The starting design is a nanobody (VHH) that sits against the helices of a bacterial HPt domain-containing protein. Every structure and outcome here comes from computational prediction, and no binding has been measured in the laboratory.

Target sequence: MITDNDMPQGKKIIIRVDSDLEDLIPGFLENRRRDITAIFEALERSDYDYIAGTGHTMKGVGGGYGFDAITDIGGSIEAAAQQKDPVKIKHCLDELSNYLQCIEIVFEPG

Starting nanobody: QVQLVESGGGLVQVGGSLRLSCVVSGSIDGIYIMGWYRQAPGKRREMVADILNPDFARYAGSVKGRFTISRDNAKKTSYLQMNNVKPEDTGVYYCRLLYLGSYWGQGTQVTVSS

The predicted pose of the binder on its target:
């Protein structure tokens, strides 16, 4: 289905975040987008140590902001990098990209 | 077999505009990044822009504010809109597909004349 609102979209995933964290969220999400590109570049060089480390960091920080899917995807990237499985890594990047496109952040008082 | 076909290069006057296109032919699935690189005579190939999706495009500092990258996923096509071109923009422009490895087009010449 194609809708005529202002953005291309499928389902929206509402993430409710403490408004005290509002200043940090744009940078956090931008870093996740940068991680996608960096992992693609690392795959070209077969740098699985970098990919595993990035997945590990993503796993560790996702829950702190309420992005449990980022935690889960980070763990999957780490595991796939340890197995040196580029197809699985690309699949995880696809999941991450789709998630980041589908989230909507709602800031709420703590 | 994946192939990239660039078009839209040519001669453009300083301050003018030009739009480059790159079409991916062949089978690709899922996530990929499309980008544009350029090479002037005697220089290394440098990144100009790349794009994952409309919310995530990157630009070299030298083109930020003047060039815009976009993509049409249904057509598997990337566009580079070059505005306010400068003599320094002269070079061969290469389309890049980053997927499982990199695929490169053959390049299209852009020449900025006064």
């Amino acid at each position: 289905m194609i809708t005529d609102n202002d953005m291309p979209q499928g389902k929206k995933i509402i993430i409710r975040v403490d408004s005290d964290l509002e200043d940090l969220i744009p940078g956090f999400l931008e870093n996740r987008r940068r991680d996608i590109t960096a992992i693609f570049e690392a795959l070209e060089r077969s740098d699985y140590d970098y990919i595993a480390g990035t997945g590990h960091t993503m796993k560790g920080v996702g829950g702190g902001y309420g992005f449990d899917a980022i935690t889960d995807i980070g763990g999957s990237i780490e595991a796939a990098a340890q197995q040196k499985d580029p197809v699985k890594i690309k699949h995880c990047l696809d999941e991450l990209s789709n998630y980041l496109q589908c989230i909507e952040i709602v800031f709420e008082p703590g | 077999q994946v192939q990239l076909v660039e078009s839209g290069g040519g001669l453009v006057q300083v301050g003018g505009s030009l739009r480059l296109s790159c079409v991916v032919s062949g089978s690709i699935d899922g996530i990929y990044i499309m980008g544009w690189y350029r090479q002037a005579p005697g220089k290394r190939r440098e990144m100009v822009a790349d794009i994952l999706n409309p919310d995530f495009a990157r630009y070299a500092g030298s083109v930020k504010g003047r060039f815009t990258i976009s993509r049409d996923n249904a057509k598997k096509t990337s566009y580079l809109q070059m505005n306010n071109v400068k003599p320094e923009d002269t070079g061969v422009y290469y389309c890049r597909l980053l997927y499982l490895g990199s695929y490169w087009g053959q390049g299209t010449q852009v020449t900025v004349s006064s």

Residues are numbered sequentially along each chain, without an antibody numbering scheme. In the nanobody's CDR1 loop, Ile31 rests against target Phe40, Lys90, Leu93 and Asp94, while Ile33 meets target Thr37 and Phe40. In CDR2, Leu52 touches target Ile36, and Phe56 lies along target Arg33 and Arg34. In CDR3, Arg96 forms salt bridges with target Glu41 and Glu44, and Leu98, Tyr99 and Leu100 cover the target surface around Phe40, Pro86 and Lys90.

Each variant edits the nanobody and is compared with the parent sequence, the best design up to that point.

## Positions 29 and 52

What happens when Asp29→Asn is combined with Leu52→Phe? The variant ranks far worse, with no reliable pose. In the parent sequence, the backbone of Asp29 hydrogen-bonds to target Lys90, and Leu52 touches target Ile36. The edits remove a charge and add a bulky ring, and their effects cannot be separated.

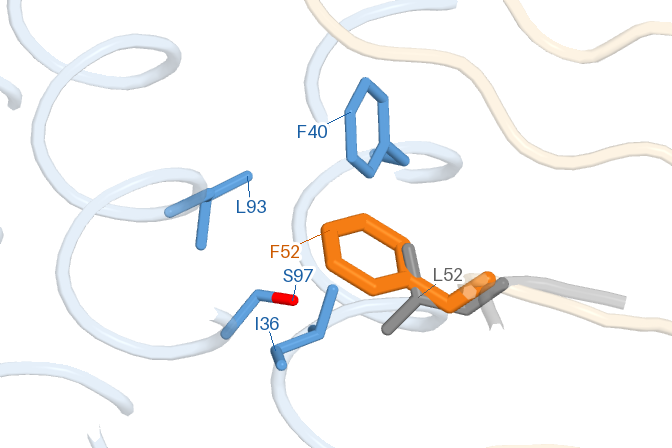
Leu52→Phe near target Ile36, Phe40, Leu93 and Ser97, with the old side chain gray, the new one orange and target residues blue. Each close-up shows one of several predicted models, with close polar atoms joined by dashes; the text counts only contacts that most of the models share.

## Positions 99 and 102

How do Tyr99→Ile and Ser102→Lys fare in CDR3? Computed binding goes down sharply. Tyr99 normally leans on target Lys90, and Ser102 hydrogen-bonds to target Glu44. A lysine might seem a natural partner for that glutamate, but the variant has no dependable pose to show such a pairing, and either edit could be responsible.

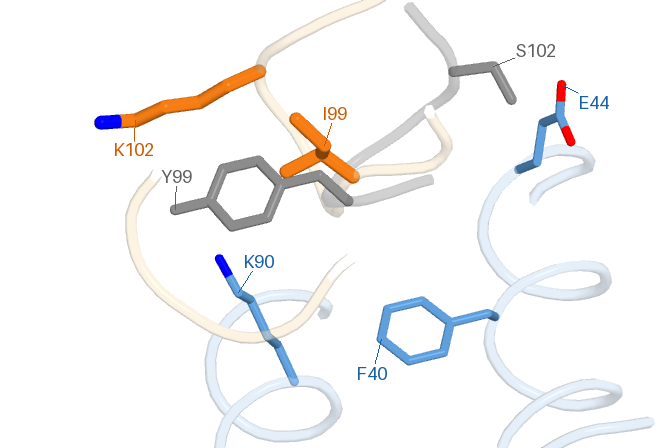
Tyr99→Ile and Ser102→Lys with target Phe40, Glu44 and Lys90.

## Positions 30 and 56

What follows from Gly30→Asp and Phe56→Leu? This is a much poorer predicted binder, and its placement is uncertain. Gly30 only grazes target Lys90 and Asp94, while Phe56 lies along target Arg33 and Arg34. Adding an acid near Asp94 could hurt, as could taking a flat ring away from the arginines.

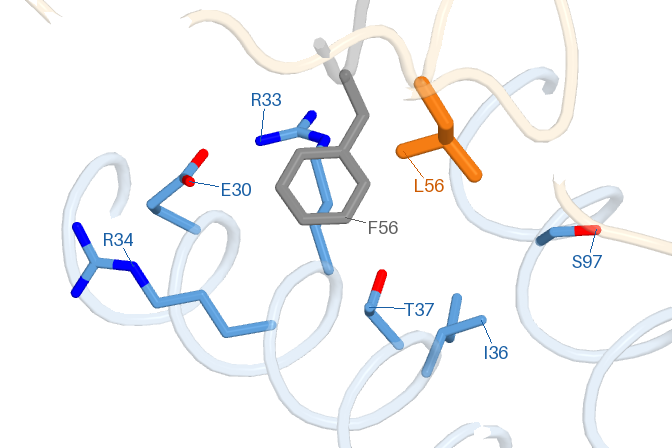
Phe56→Leu among target Glu30, Arg33, Arg34 and Thr37.

## Position 98

What does Leu98→Phe do on its own? It ranks worse. The ring meets target Phe40 and Glu41 just as the leucine does, but the surroundings shift: nanobody Arg96 loses its salt bridge to Glu41, and nanobody Arg58 gains one. Nanobody Leu100 and Ser102 also pick up packing against target Val87 and Glu44, respectively. The extra bulk may disturb the fit, though the contacts give no clear cause.

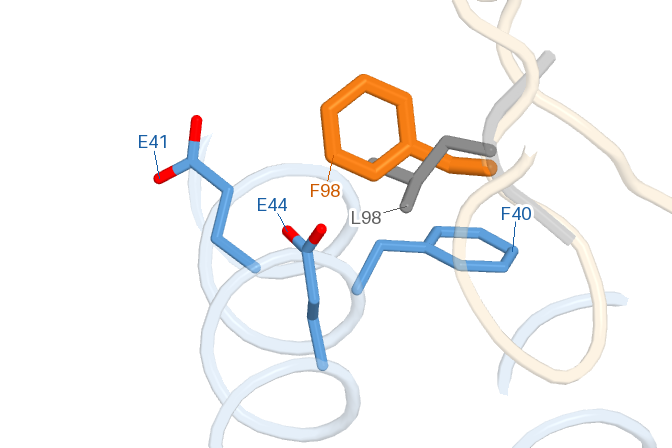
Leu98→Phe beside target Phe40, Glu41 and Glu44.

## Positions 31 and 96

How does the design respond to Ile31→Glu with Arg96→His? Computed binding falls steeply, and no trustworthy pose emerges. Glutamate brings a negative charge to where Ile31 meets target Phe40, Leu93 and Asp94. Histidine gives up the positive charge that Arg96 offers target Glu41 and Glu44. Either could be costly.

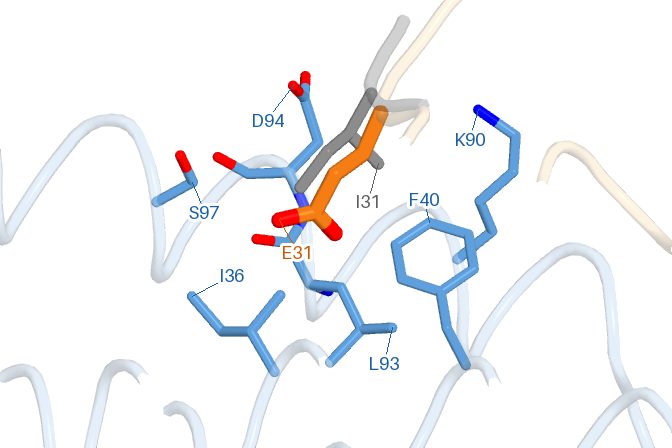
Ile31→Glu near target Phe40, Lys90, Leu93 and Asp94, with the variant laid onto the parent sequence's pose.

## Position 96

What about Arg96→His alone? It ranks far worse, again without a reliable pose. Histidine is shorter than arginine and mostly uncharged at neutral pH, so it probably cannot replace the salt bridges to target Glu41 and Glu44. This edit could account for the previous result by itself, leaving the effect of Ile31→Glu unknown.

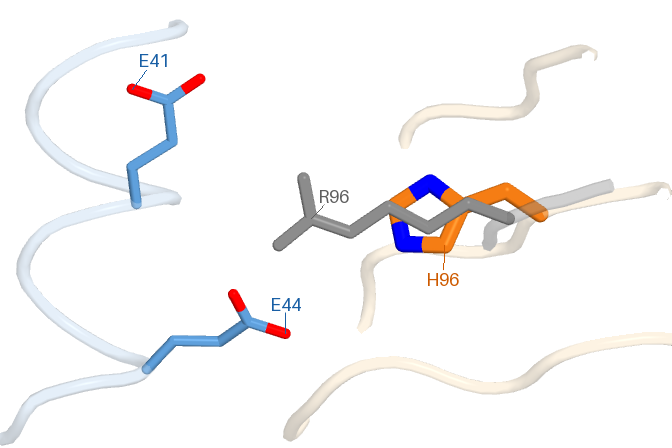
Arg96→His with target Glu41 and Glu44.

## Positions 52 and 96

And if Leu52→Tyr accompanies Arg96→His? The variant is a far poorer predicted binder than the parent sequence and has no settled placement. Tyrosine replaces the leucine touching target Ile36 and does not make up for losing the arginine. Since Arg96→His is so damaging alone, little can be learned about the tyrosine.

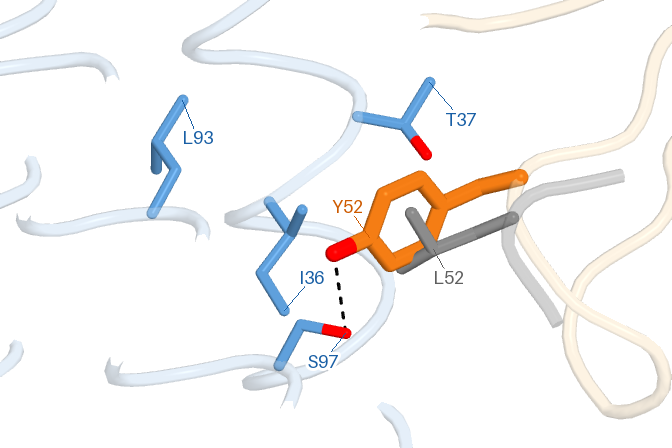
Leu52→Tyr near target Ile36, Thr37, Leu93 and Ser97.

## Positions 32 and 50

What comes of Tyr32→Leu together with Asp50→Tyr? Computed binding drops a long way, leaving the pose uncertain. Tyr32 only brushes target Phe40, and Asp50 sits close to the like charge of target Glu41. Removing that repulsion sounds helpful, but tyrosine needs much more room, and Tyr32 may help shape its own loop. Neither explanation is isolated here.

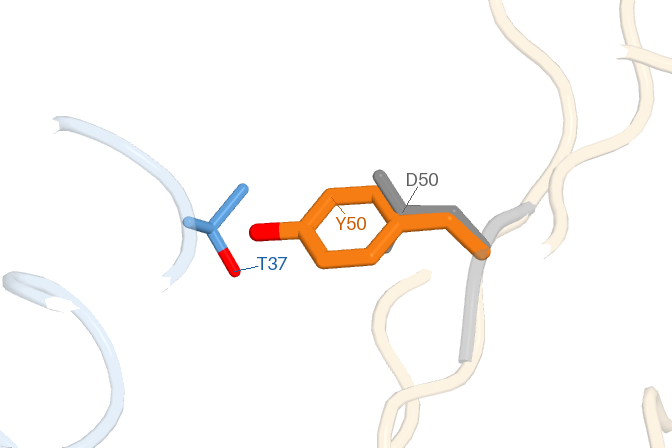
Asp50→Tyr near target Thr37, with the variant laid onto the parent sequence's pose.

## Position 33

How does Ile33→Tyr compare? It ranks far worse and cannot be placed with confidence. Ile33 fits against target Thr37 and Phe40, near the middle of the interface. A long, rigid aromatic side chain probably needs more space than this spot allows.

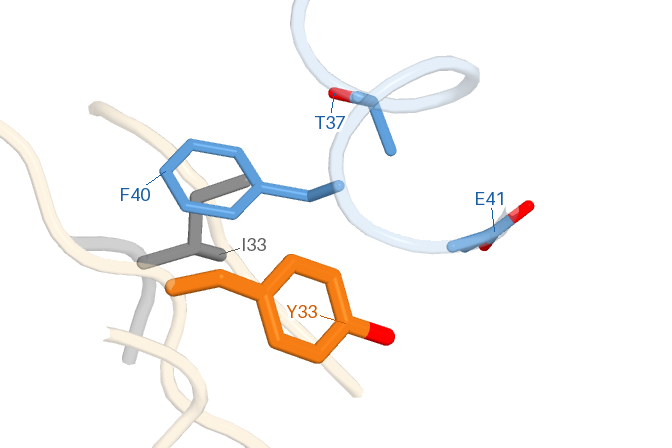
Ile33→Tyr beside target Thr37, Phe40 and Glu41.

## Positions 54 and 56

What is the effect of Pro54→Ile and Phe56→Tyr in CDR2? The variant ranks better and becomes the parent sequence. Tyr56 keeps the ring against target Arg33 and Arg34 and also reaches target Glu30, a charged patch that plausibly suits its hydroxyl. Position 54 has no consistent target contact before or after, but removing a proline can free a loop's backbone, so either edit may contribute.

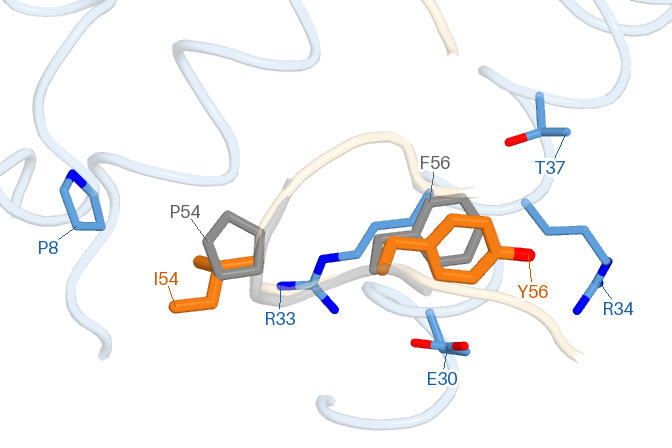
Phe56→Tyr and Pro54→Ile with target Glu30, Arg33, Arg34 and Thr37.

## Aspartate at position 31

What does Ile31→Asp do? Computed binding goes far down, with no dependable pose. In the parent sequence, Ile31 nestles against target Phe40, Leu93 and Asp94, and its backbone hydrogen-bonds to target Lys90 and Asp94. Aspartate would put a negative charge on a largely nonpolar surface beside another acid, a likely reason for the loss.

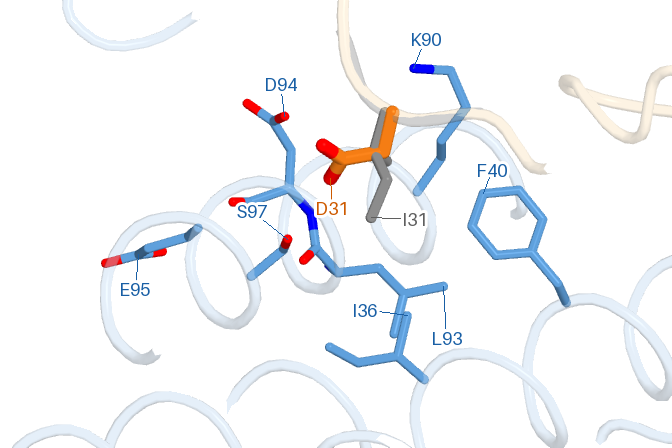
Ile31→Asp near target Phe40, Lys90, Leu93 and Asp94, with the variant laid onto the parent sequence's pose.

## Threonine at position 31

And Ile31→Thr? This is a better predicted binder, and the edit is carried forward. Thr31 keeps the contact with target Phe40 and the backbone hydrogen bonds. It gives up packing against target Leu93 and Asp94, but touches and hydrogen-bonds to target Ser97.

Nearby, nanobody Leu52 reaches target Arg33 and nanobody Ile54 reaches Ser97, although nanobody Leu100 leaves target Pro86 and nanobody Asp29 nears the like charge of Asp94. Threonine is branched at the beta carbon like isoleucine but is smaller, which may let the loops settle closer.

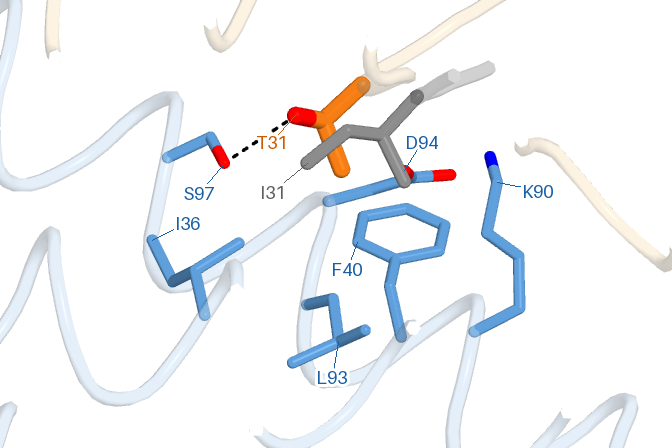
Ile31→Thr among target Phe40, Lys90, Leu93, Asp94 and Ser97.

## Threonine at position 52

What happens with Leu52→Thr? It ranks far worse. Leu52 lies against target Arg33 and Ile36, whereas Thr52 only skims target Thr37. Nanobody Thr31 stops packing against target Ser97, and new hydrogen bonds from nanobody Thr31 and Asn53 do not compensate. Threonine seems too short to engage this part of the helix.

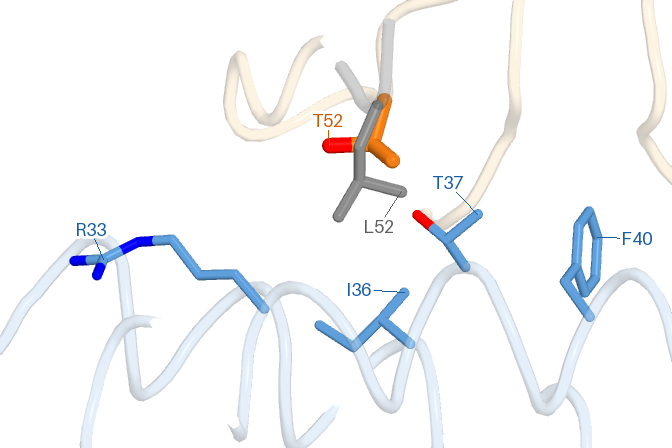
Leu52→Thr near target Arg33, Ile36, Thr37 and Phe40.

## Methionine at position 31

How does Thr31→Met fare? The variant is a much poorer predicted binder. Met31 keeps the backbone hydrogen bonds and packs against target Phe40, Asp94 and Ser97, but cannot keep threonine's hydrogen bond to Ser97. Nanobody Ile54 loses touch with target Leu100, and nanobody Tyr56 with target Thr37, despite gaining a hydrogen bond to target Glu30. The long, flexible side chain may prop the surfaces apart.

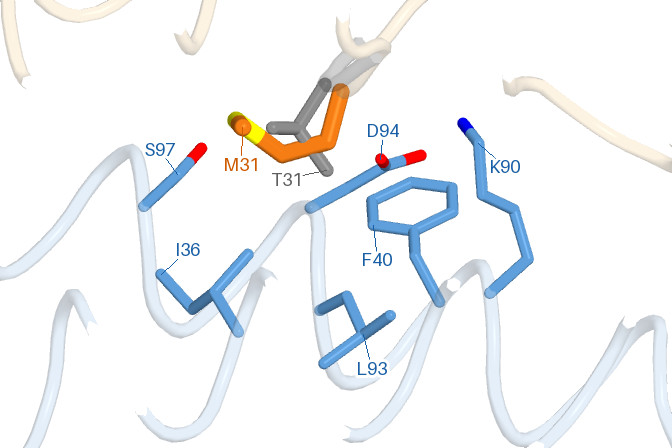
Thr31→Met among target Ile36, Phe40, Asp94 and Ser97.

## Positions 29 and 102

What do Asp29→Lys and Ser102→Arg do together? Computed binding is about the same, and the parent sequence stays. Lys29 keeps the backbone hydrogen bond to target Lys90 and removes the like-charge pairing with target Asp94. Arg102 trades serine's hydrogen bonds to target Glu44 for packing and a salt bridge. The charges look better matched, but water may screen them, or the edits may offset each other.

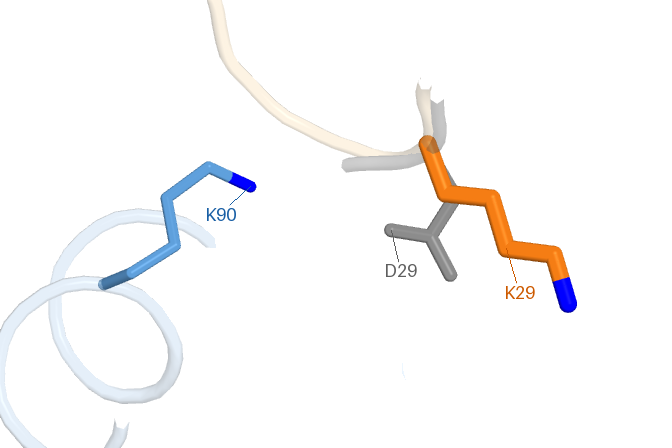
Asp29→Lys beside target Lys90.

## Asparagine at position 52

What about Leu52→Asn? It ranks roughly level with the parent sequence and is not kept. In place of leucine's packing against target Arg33 and Ile36, Asn52 hydrogen-bonds to the Arg33 backbone and to target Thr37. Nanobody Ile54 takes up contact with Ile36, while nanobody Thr31 exchanges some hydrogen bonds for another. Asparagine reaches about as far as leucine, suggesting that reach matters more here than nonpolar character.

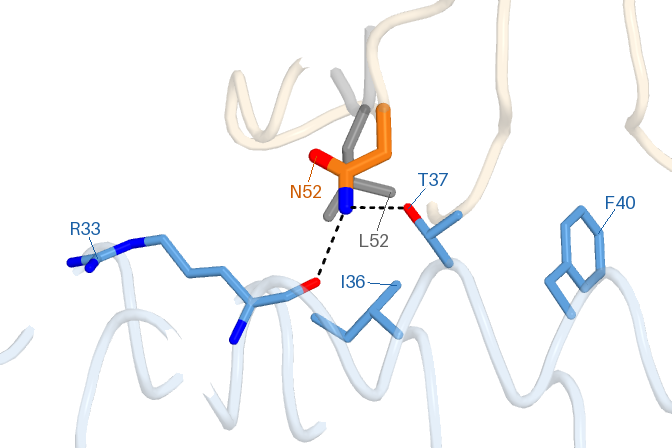
Leu52→Asn with target Arg33, Ile36, Thr37 and Phe40.

## Valine at position 31

What is the result of Thr31→Val? Computed binding goes up, and this variant becomes the parent sequence. Valine keeps threonine's shape but has a methyl group in place of the hydroxyl. It loses the hydrogen bond to target Ser97 and adds target Ile36 and Leu93 to its packing against Phe40 and Ser97, with the backbone hydrogen bonds intact. Nonpolar contact from a compact side chain appears to be worth more than that hydroxyl.

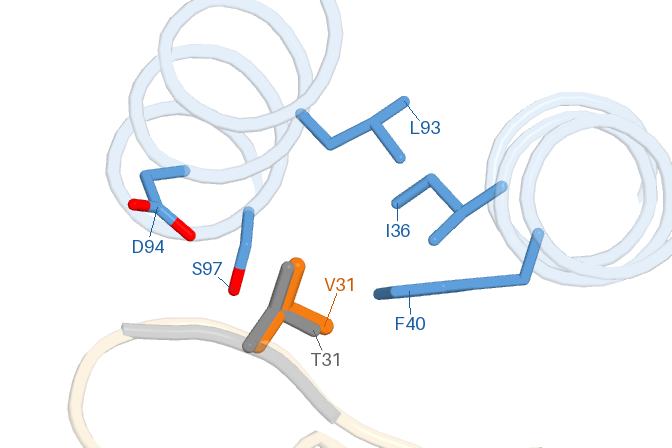
Thr31→Val among target Ile36, Phe40, Leu93 and Ser97.

## Positions 57 and 99

How do Ala57→Pro and Tyr99→Ser compare? The variant ranks better, and both edits are kept. Position 57 makes no lasting target contact either way, and Ser99 only grazes target Phe40 and Lys90, where Tyr99 leans on Lys90. The gains appear elsewhere: nanobody Leu100 settles against target Pro86 and Val87, and the backbone of nanobody Ile54 hydrogen-bonds to target Arg33. Proline may stiffen CDR2 and serine may give CDR3 room, but neither edit is tested alone.

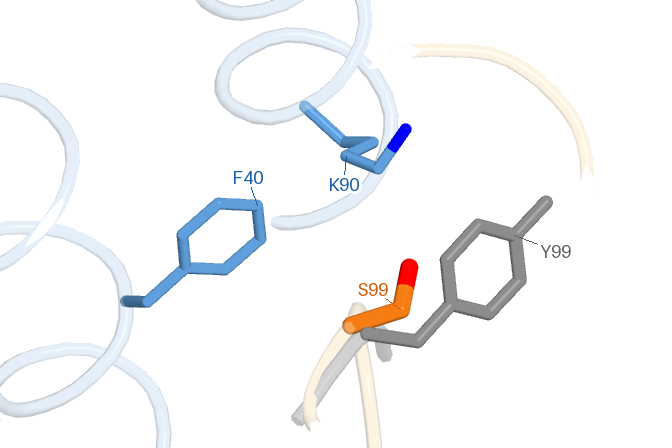
Tyr99→Ser near target Phe40 and Lys90.

## What this target wants from a binder

That last variant is the best design overall. It ranks far better than the start and has a confidently predicted interface, carrying Ile31→Val (by way of threonine), Pro54→Ile, Phe56→Tyr, Ala57→Pro and Tyr99→Ser.

Final nanobody: QVQLVESGGGLVQVGGSLRLSCVVSGSIDGVYIMGWYRQAPGKRREMVADILNIDYPRYAGSVKGRFTISRDNAKKTSYLQMNNVKPEDTGVYYCRLLSLGSYWGQGTQVTVSS

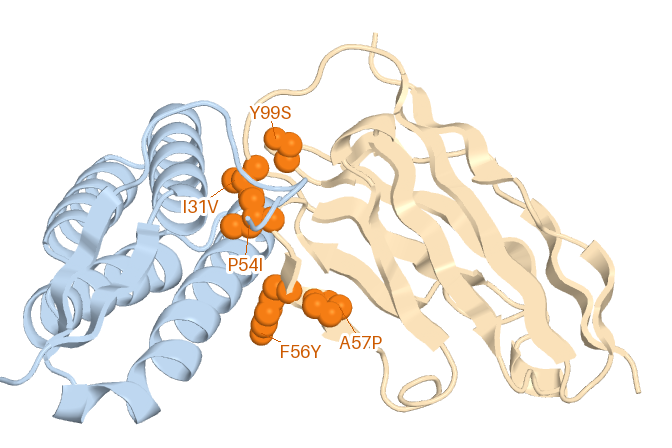
The whole final complex, with the target pale blue, the nanobody pale orange and side chains that differ from the start as orange spheres.

The predictions favor modestly sized nonpolar side chains around target Phe40. Nanobody position 31 does best with a compact, beta-branched residue, valine ahead of threonine and isoleucine, that fits among target Ile36, Phe40 and Leu93 while its backbone hydrogen-bonds to Lys90 and Asp94. Nanobody Ile33 and Leu98 are preferred to the aromatic replacements tried, and position 52 seems to need the reach of leucine or asparagine.

Around this core, the predictions favor a long, positive side chain at nanobody position 96. In the final design Arg96 pairs with target Glu44, and nanobody Arg58 with target Glu41. Nanobody Tyr56 lies along target Glu30, Arg33 and Arg34, and nanobody Leu100 covers target Pro86, Val87 and Lys90. The edits at 54, 56, 57 and 99 are supported only in pairs.

On these predictions, the nanobody residues to avoid are aspartate or methionine at 31, tyrosine at 33, threonine at 52, histidine at 96 and, less severely, phenylalanine at 98.